Residue swaps in a nanobody against a terminase gpP N-terminus-related DNA-binding protein

A phenylalanine set in a helix is the landmark of the surface examined here, part of a terminase gpP N-terminus-related DNA-binding protein from Actinomycetes. All structures and binding effects are computational estimates that await experimental testing.

Target sequence: MNVSYSREQRREALKVYRRTGSVTKTILLLGYPGRWTLHKWIREAGKPVSKPKRAQRLTHYPFKTKLSAVEMFSKGARPGQIASQLGLRSPMSVYSWVERYRQEGEWGLMSRKERG

Starting nanobody: QVQLVETGGGLVQAGGSLRLSCAASGRSIRNLNIAWFRQAPGTEREFVALIKSDGTTAYADSVKGRFVISRDNDKNMAYLQMNSLKSEDTAIYYCGALPGSLTGTGNLGYLIAYWGQGTQVTVSS

Backbone model:
Amino acid sequence: MNVSYSREQRREALKVYRRTGSVTKTILLLGYPGRWTLHKWIREAGKPVSKPKRAQRLTHYPFKTKLSAVEMFSKGARPGQIASQLGLRSPMSVYSWVERYRQEGEWGLMSRKERG
Amino acid sequence: QVQLVETGGGLVQAGGSLRLSCAASGRSIRNLNIAWFRQAPGTEREFVALIKSDGTTAYADSVKGRFVISRDNDKNMAYLQMNSLKSEDTAIYYCGALPGSLTGTGNLGYLIAYWGQGTQVTVSS
């Protein structure tokens, strides 16, 4: 009934919300928190949250790995489960690939070199 | 990018039929998958039917045997034939389009890049 969430989980949920613009999409992508809890966190955030200055980690995954991640997501798997199963350093890669796939399909998963 | 417009909704008695149309513009649907979703008041948008670019289809269990999804790539149209309608089919129906070739339906709504504005279907007893 009551679930305790870490500061990191809350931060990730708000980050995903900023990218999706949707409470429903955020919850479905992450698998947490509940709808009421996410609305509460959005109200508590009040002001626009600054993006962290931390550079995005440059991890080179092959196209086949990214496609597998999006395929698992399309079948209902959650990004944390996908990252664990595929040996990814972070579930954040999965949600990034899902968004690129949403916009461009397989093209969005290809590097400049792989596109030719 | 593609724009989608649903038509064909309306009021119908239980047991009746309606055919919904999804007109696409701005891009050919030949290489897109087309899906229908619906949303009743107070609920989340739910999957109804999918037709892939290769013509294969999938249906929600609640509509199997009653609804038929189809496409006409030359006319840039997709259709949802709804037969044996029930009061629980009352909803706003949306068509959506998704690039790519993935087949899963579990998170399909999150992979849809383009949505229509919706058309109301109301089934009276």

Numbering is sequential along each chain and follows no antibody scheme. Every swap is in the nanobody, in CDR3 unless noted. Each variant is built on and compared with the working design, the best so far. The starting nanobody cannot be placed reliably on the target, so its residues have no assignable contacts.

The first variant combines Pro99Gly, Gly104Glu and Leu108Phe. Predicted binding persists essentially unchanged, and the swaps are not kept. Exchanging a rigid proline for a flexible glycine, in this company, leaves the placement unresolved.

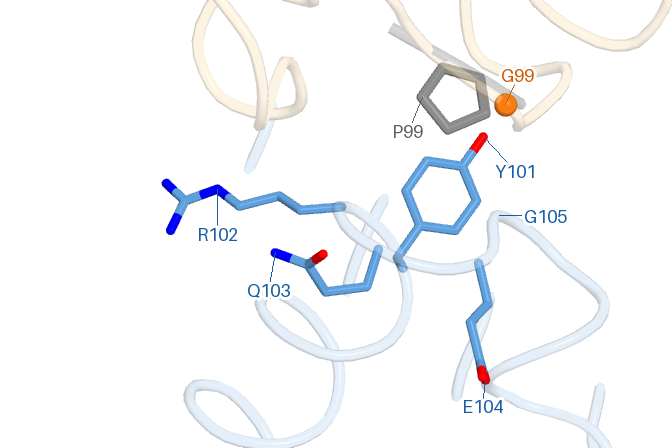
Pro99Gly, with the old residue gray, the new one orange and target residues Tyr101 to Gly105 blue. In every panel, a dashed line is a polar contact in that particular model; the text follows the consensus of the predictions, so the two can differ.

Asn107Lys, Tyr110His and Tyr114Trp add a positive charge and alter two aromatic rings. This variant is predicted to bind worse, with no dependable geometry to explain why.

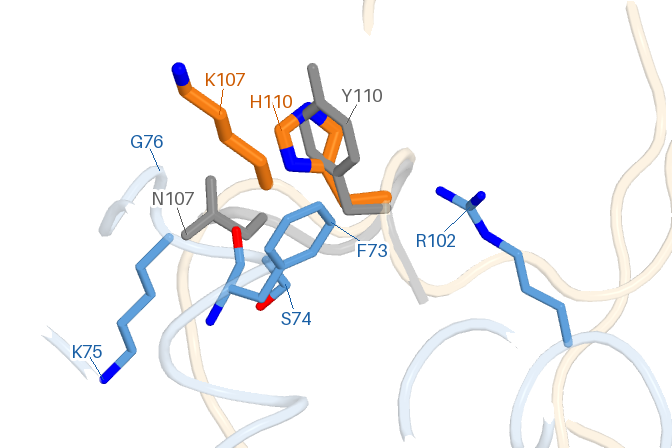
Asn107Lys and Tyr110His with target Phe73 to Gly76.

Leu98Asp and Pro99Lys put opposite charges side by side. Under these swaps, computed affinity hardly moves. The binding mode remains undefined, and the starting sequence stays.

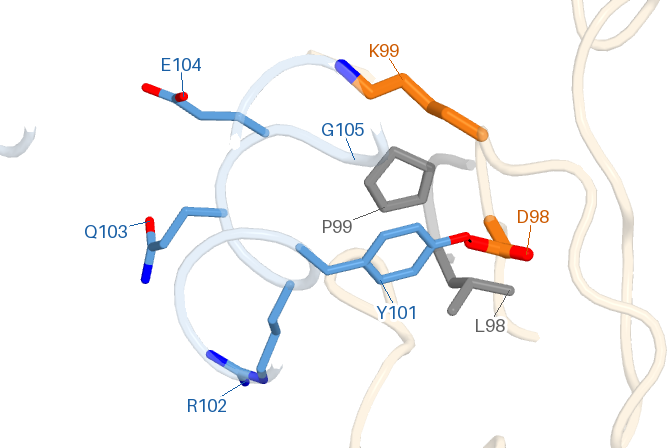
Leu98Asp and Pro99Lys with target Tyr101 to Gly105.

Gly100Phe, Gly104Leu and Gly106Glu give side chains to three glycines. Modelled binding deteriorates. Reduced loop flexibility could contribute, but no reliable structure supports that inference.

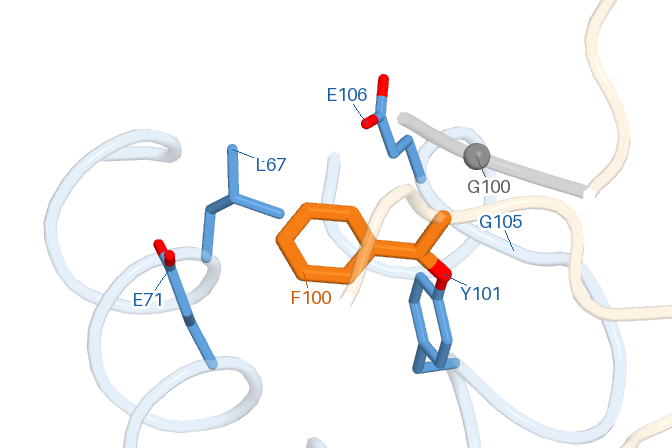
Gly100Phe with target Leu67, Glu71 and Tyr101.

Ser101Asn enlarges a polar side chain, while Leu111Val shortens a hydrophobic one. The variant is expected to bind worse, and its contacts remain uncertain.

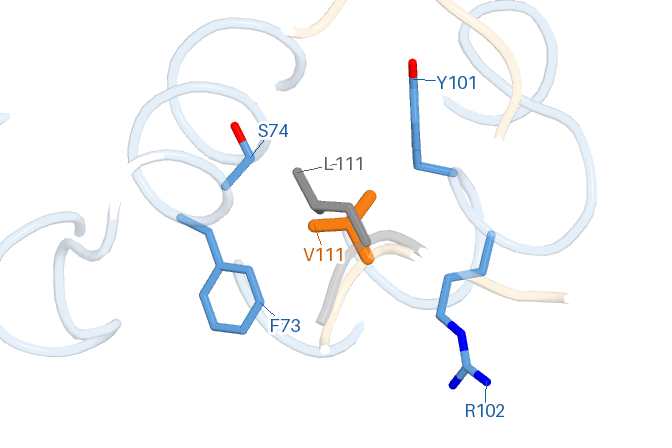
Leu111Val with target Phe73, Ser74, Tyr101 and Arg102.

Thr105Asn introduces an amide, and Leu111Gly removes a side chain. Predicted affinity moves downward, again without a settled position on the target.

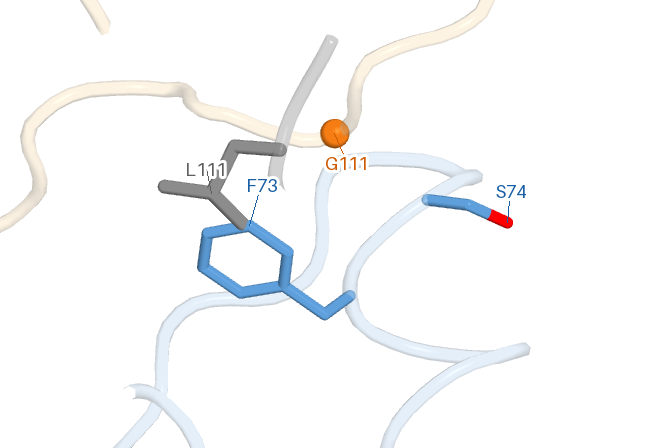
Leu111Gly with target Phe73 and Ser74.

Gly106Leu adds an aliphatic side chain, and Tyr110Phe removes a hydroxyl. Computed binding improves, and this variant becomes the working design. A defined interface emerges, with Leu106 against target Val70, Glu71 and Tyr101, and Phe110 against target Ser74 and Gly76. The added nonpolar surface plausibly anchors the loop, although neither swap is tested alone.

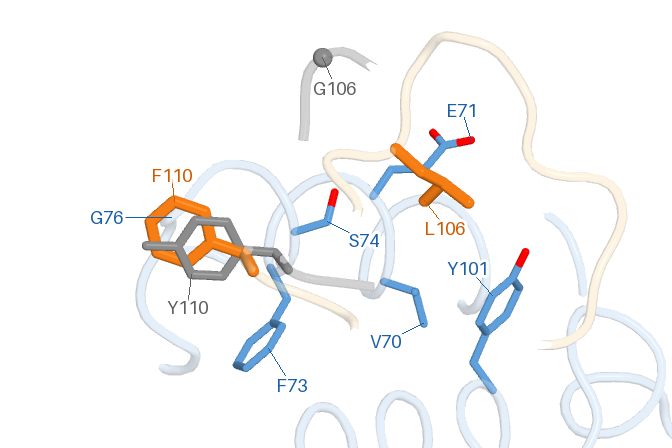
Gly106Leu and Tyr110Phe with target Val70, Glu71, Ser74, Gly76 and Tyr101.

Leu98Ile, Thr103Arg and Phe110Tyr follow. Binder Leu98 rests on target Tyr101 and Arg102, Thr103 grazes target Glu71, and Phe110 meets target Ser74 and Gly76. The variant is predicted to bind worse and loses its defined placement. The restored hydroxyl may be costly to bury, but the other swaps could equally be responsible.

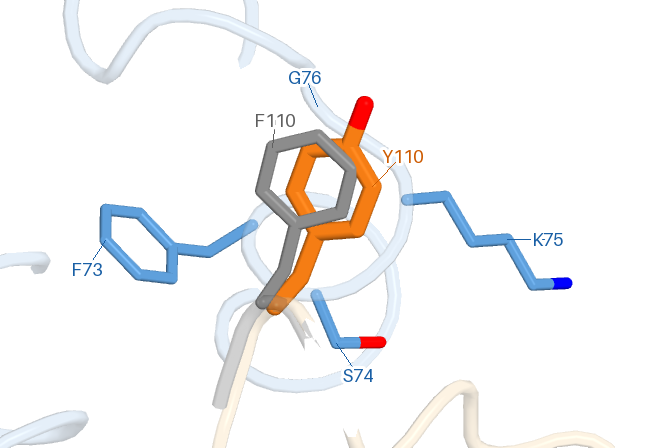
Phe110Tyr with target Phe73 to Gly76.

Arg27Trp, in CDR1, accompanies Ser101Ala and Ala113Val. Binder Arg27 hydrogen-bonds to the backbone of target Gln103, Ser101 bonds to target Glu106 through both backbone and side chain, and Ala113 leans on target Arg102. Modelled affinity moves sharply downward, and no reliable complex remains. Removing two hydrogen-bonding side chains is a possible cause.

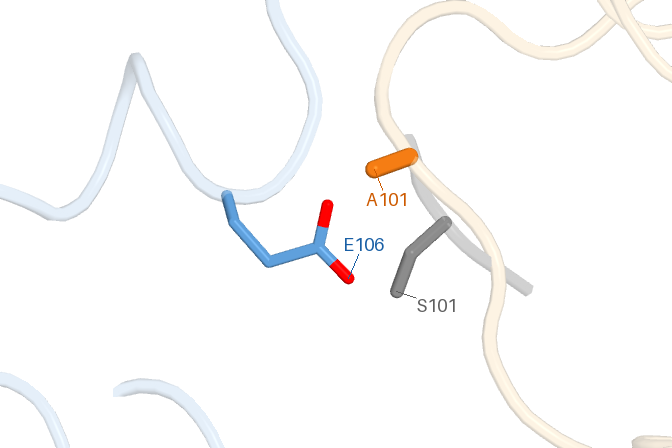
Ser101Ala with target Glu106.

Arg27His alters the same partner of target Gln103, alongside Leu111Gly and Tyr114Val. Binder Leu111 lies against target Val70, Ser74 and Tyr101, its backbone bonding to target Arg102, while Tyr114 brushes target Glu99 and Gln103. Predicted binding deteriorates greatly, and the placement becomes uncertain. Lost hydrophobic packing is a reasonable inference, since every variant that shrinks position 111 fares worse, though always with other swaps present.

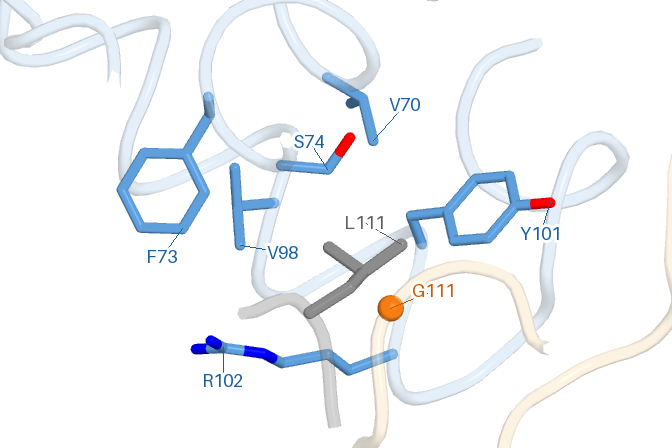
Leu111Gly with target Val70, Ser74, Tyr101 and Arg102.

Leu106Ala, Leu111Phe and Ala113Lys change both leucines that touch target Val70 and Tyr101, plus the alanine beside target Arg102. This variant is computed to bind far better and is carried forward. The nanobody shifts, and Phe111 settles among target Val70, Phe73, Ser74, Val98 and Tyr101. Binder Ala106 touches target Lys75 and forms a backbone-to-backbone hydrogen bond with target Ser74, while Lys113 lies along target Gln103 and bonds to its backbone.

Elsewhere, binder Leu102 gains contact with target Val70 and Glu71, and the backbone of binder Ser101 bonds to target Tyr101. Binder Arg27 and Leu98 give up their earlier contacts. The aromatic ring may fill the hydrophobic patch more fully while the alanine lets the main chain approach the helix, but the gain belongs to the set.

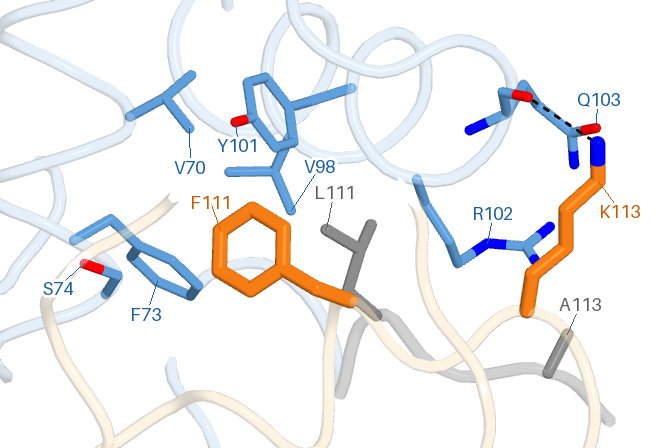
Leu111Phe and Ala113Lys with target Val70, Phe73, Val98, Tyr101 and Gln103.

Gly100Ser, Phe110Glu and Lys113Ser come next. Binder Gly100 skims target Tyr101 and Gly105, Phe110 now sits on target Phe73, and Lys113 engages target Gln103. Expected affinity drops steeply, leaving no trustworthy binding mode. A carboxylate is probably a poor partner for the target's phenyl ring, and serine may lack the lysine's reach.

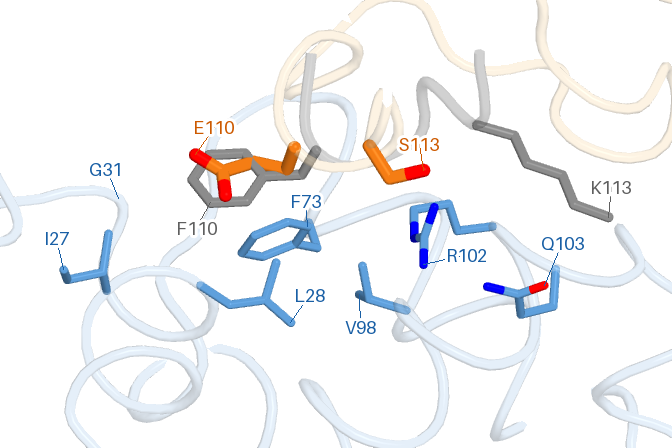
Phe110Glu and Lys113Ser with target Phe73, Val98, Arg102 and Gln103.

Pro99Tyr, Thr103Ser and Phe110Trp replace a proline resting on target Arg102, Glu104 and Gly105, a threonine hydrogen-bonded to target Glu71, and the ring on target Phe73. Predicted binding improves, and all three swaps enter the working design. Binder Trp110 spans target Phe73, Tyr95 and Val98, Tyr99 covers target Gln103 to Gly105, and Ser103 keeps the bonds to target Glu71. Broader aromatic packing may outweigh two losses, the bond from binder Ser101 to target Glu106 and the packing of binder Asn107 on target Ser74.

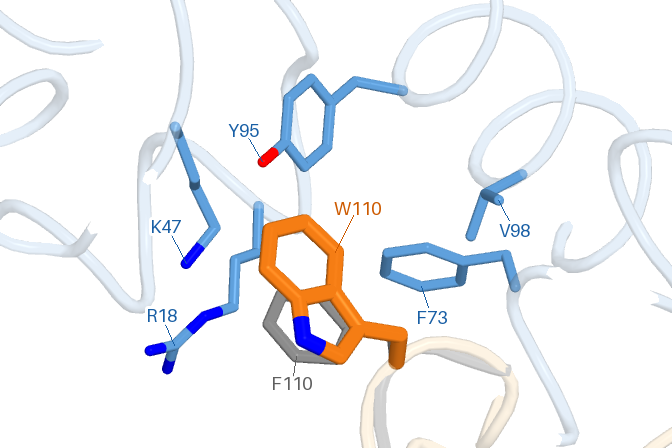
Phe110Trp with target Phe73, Tyr95 and Val98.

Tyr99Arg and Ser103Lys alter those partners of target Gln103 to Gly105 and Glu71, while Gly104Thr replaces a glycine whose backbone bonds to target Ser74. The variant is modelled to bind far worse. Binder Arg99 bonds to the backbone of target Gln103, but Lys103 finds no stable partner. Binder Thr104 meets target Ser74 and Lys75, and binder residues 104 to 106 lose their backbone bonds to that serine. Added bulk may push the loop off the helix.

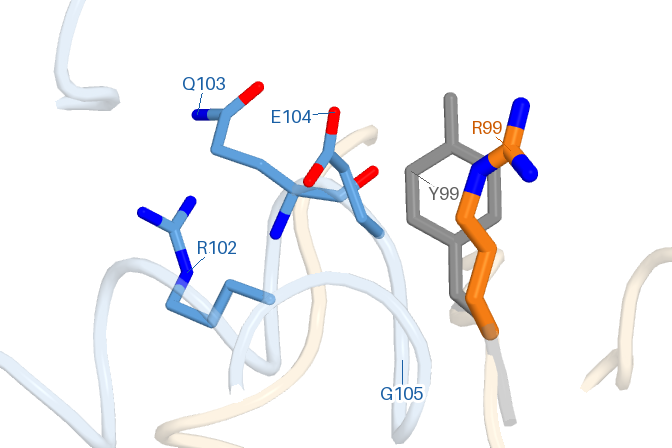
Tyr99Arg with target Arg102 to Gly105.

Gly104Asn and Ala106Glu enlarge two residues whose backbones bond to target Ser74. Computed affinity falls markedly. Both new residues touch target Lys75, yet binder residues 104 to 106 lose their bonds to target Ser74, and binder Ser103 loses its bonds to target Glu71. An acid beside the lysine apparently cannot compensate for the disrupted network.

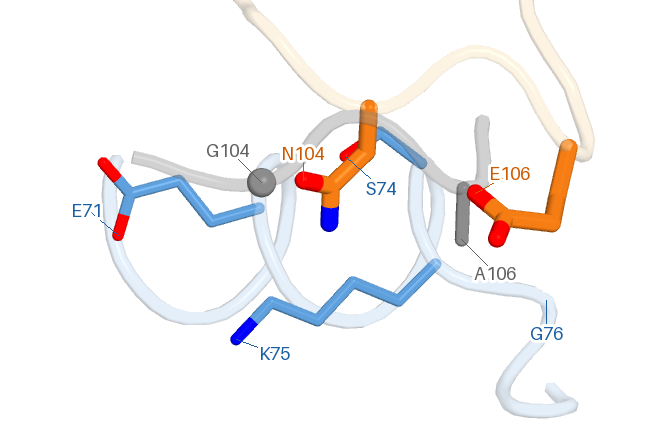
Gly104Asn and Ala106Glu with target Glu71, Ser74 and Lys75.

Ala106Ser, Asn107Leu and Trp110Glu change the alanine at target Ser74 and Lys75, an asparagine bonded to the backbone of target Phe73 and Ser74, and the indole on target Phe73, Tyr95 and Val98. Predicted binding deteriorates severely. Binder Ser106 preserves the alanine's contacts, but Leu107 loses the bond to target Phe73 and Thr105 the bond to target Ser74. Binder Glu110 still touches target Phe73, and gains a hydrogen bond to target Thr24 and a salt bridge to target Arg35. These polar contacts seem insufficient to replace the lost packing and bonds.

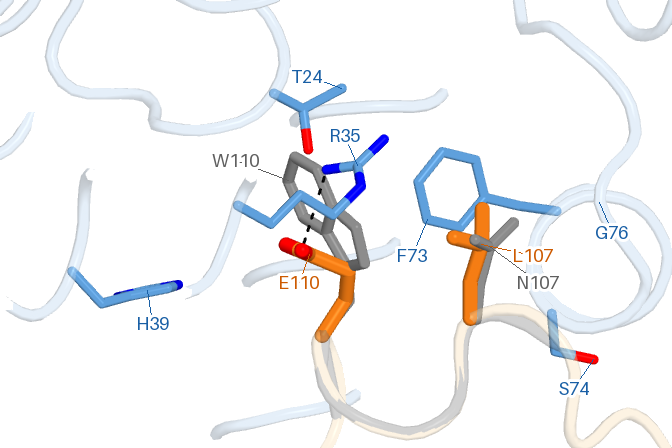
Trp110Glu and Asn107Leu with target Thr24, Arg35, Phe73 and Ser74.

Gly100Asp and Gly104Gln replace one glycine lightly touching target Tyr101 and another bonded to target Ser74. The variant is expected to bind far worse. Binder Asp100 rests on target Tyr101, but Gln104 only grazes target Ser74. Binder Leu102 also leaves that serine, and Ser103 loses its bonds to target Glu71, again suggesting that the docked loop has little room at position 104.

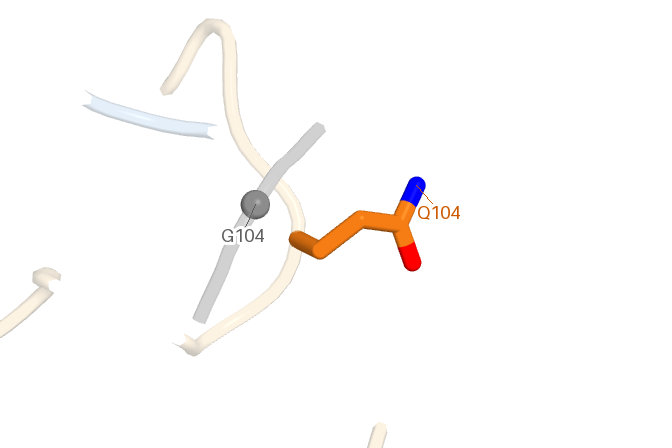
Gly104Gln, with no target residue near enough to be drawn.

The best design overall carries Pro99Tyr, Thr103Ser, Gly106Ala, Tyr110Trp, Leu111Phe and Ala113Lys relative to the start. It is predicted to bind far better, through a confidently modelled CDR3 interface.

Final nanobody: QVQLVETGGGLVQAGGSLRLSCAASGRSIRNLNIAWFRQAPGTEREFVALIKSDGTTAYADSVKGRFVISRDNDKNMAYLQMNSLKSEDTAIYYCGALYGSLSGTANLGWFIKYWGQGTQVTVSS

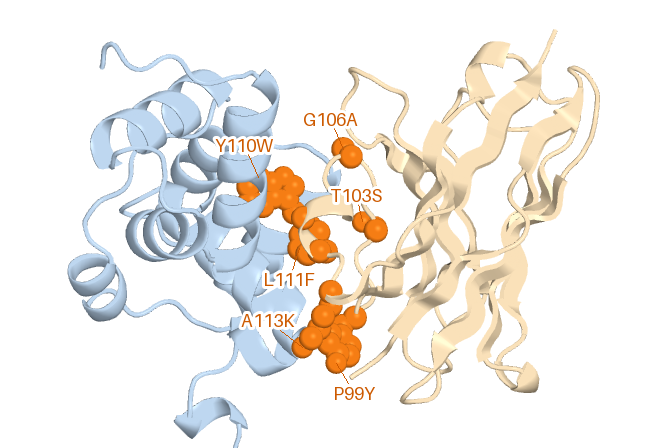
The final complex, with the target pale blue, the binder pale orange and side chains that differ from the start as orange spheres.

Because the swaps come in groups, preferences at single positions are inferences. The predictions favor large aromatic residues at binder positions 110 and 111, covering target Val70, Phe73, Tyr95, Val98 and Tyr101, with support from binder Leu102. They favor small residues at binder positions 104 and 106, where the main chain bonds to target Ser74, a short hydroxyl side chain at 103 for target Glu71, and asparagine at 107 for the backbone of target Phe73. Binder Tyr99 and Lys113 complete the interface around target Gln103. The predictions disfavor an acid at binder position 110, a shortened side chain at 111, long basic residues at 103 and, once the loop is docked, added bulk at 104.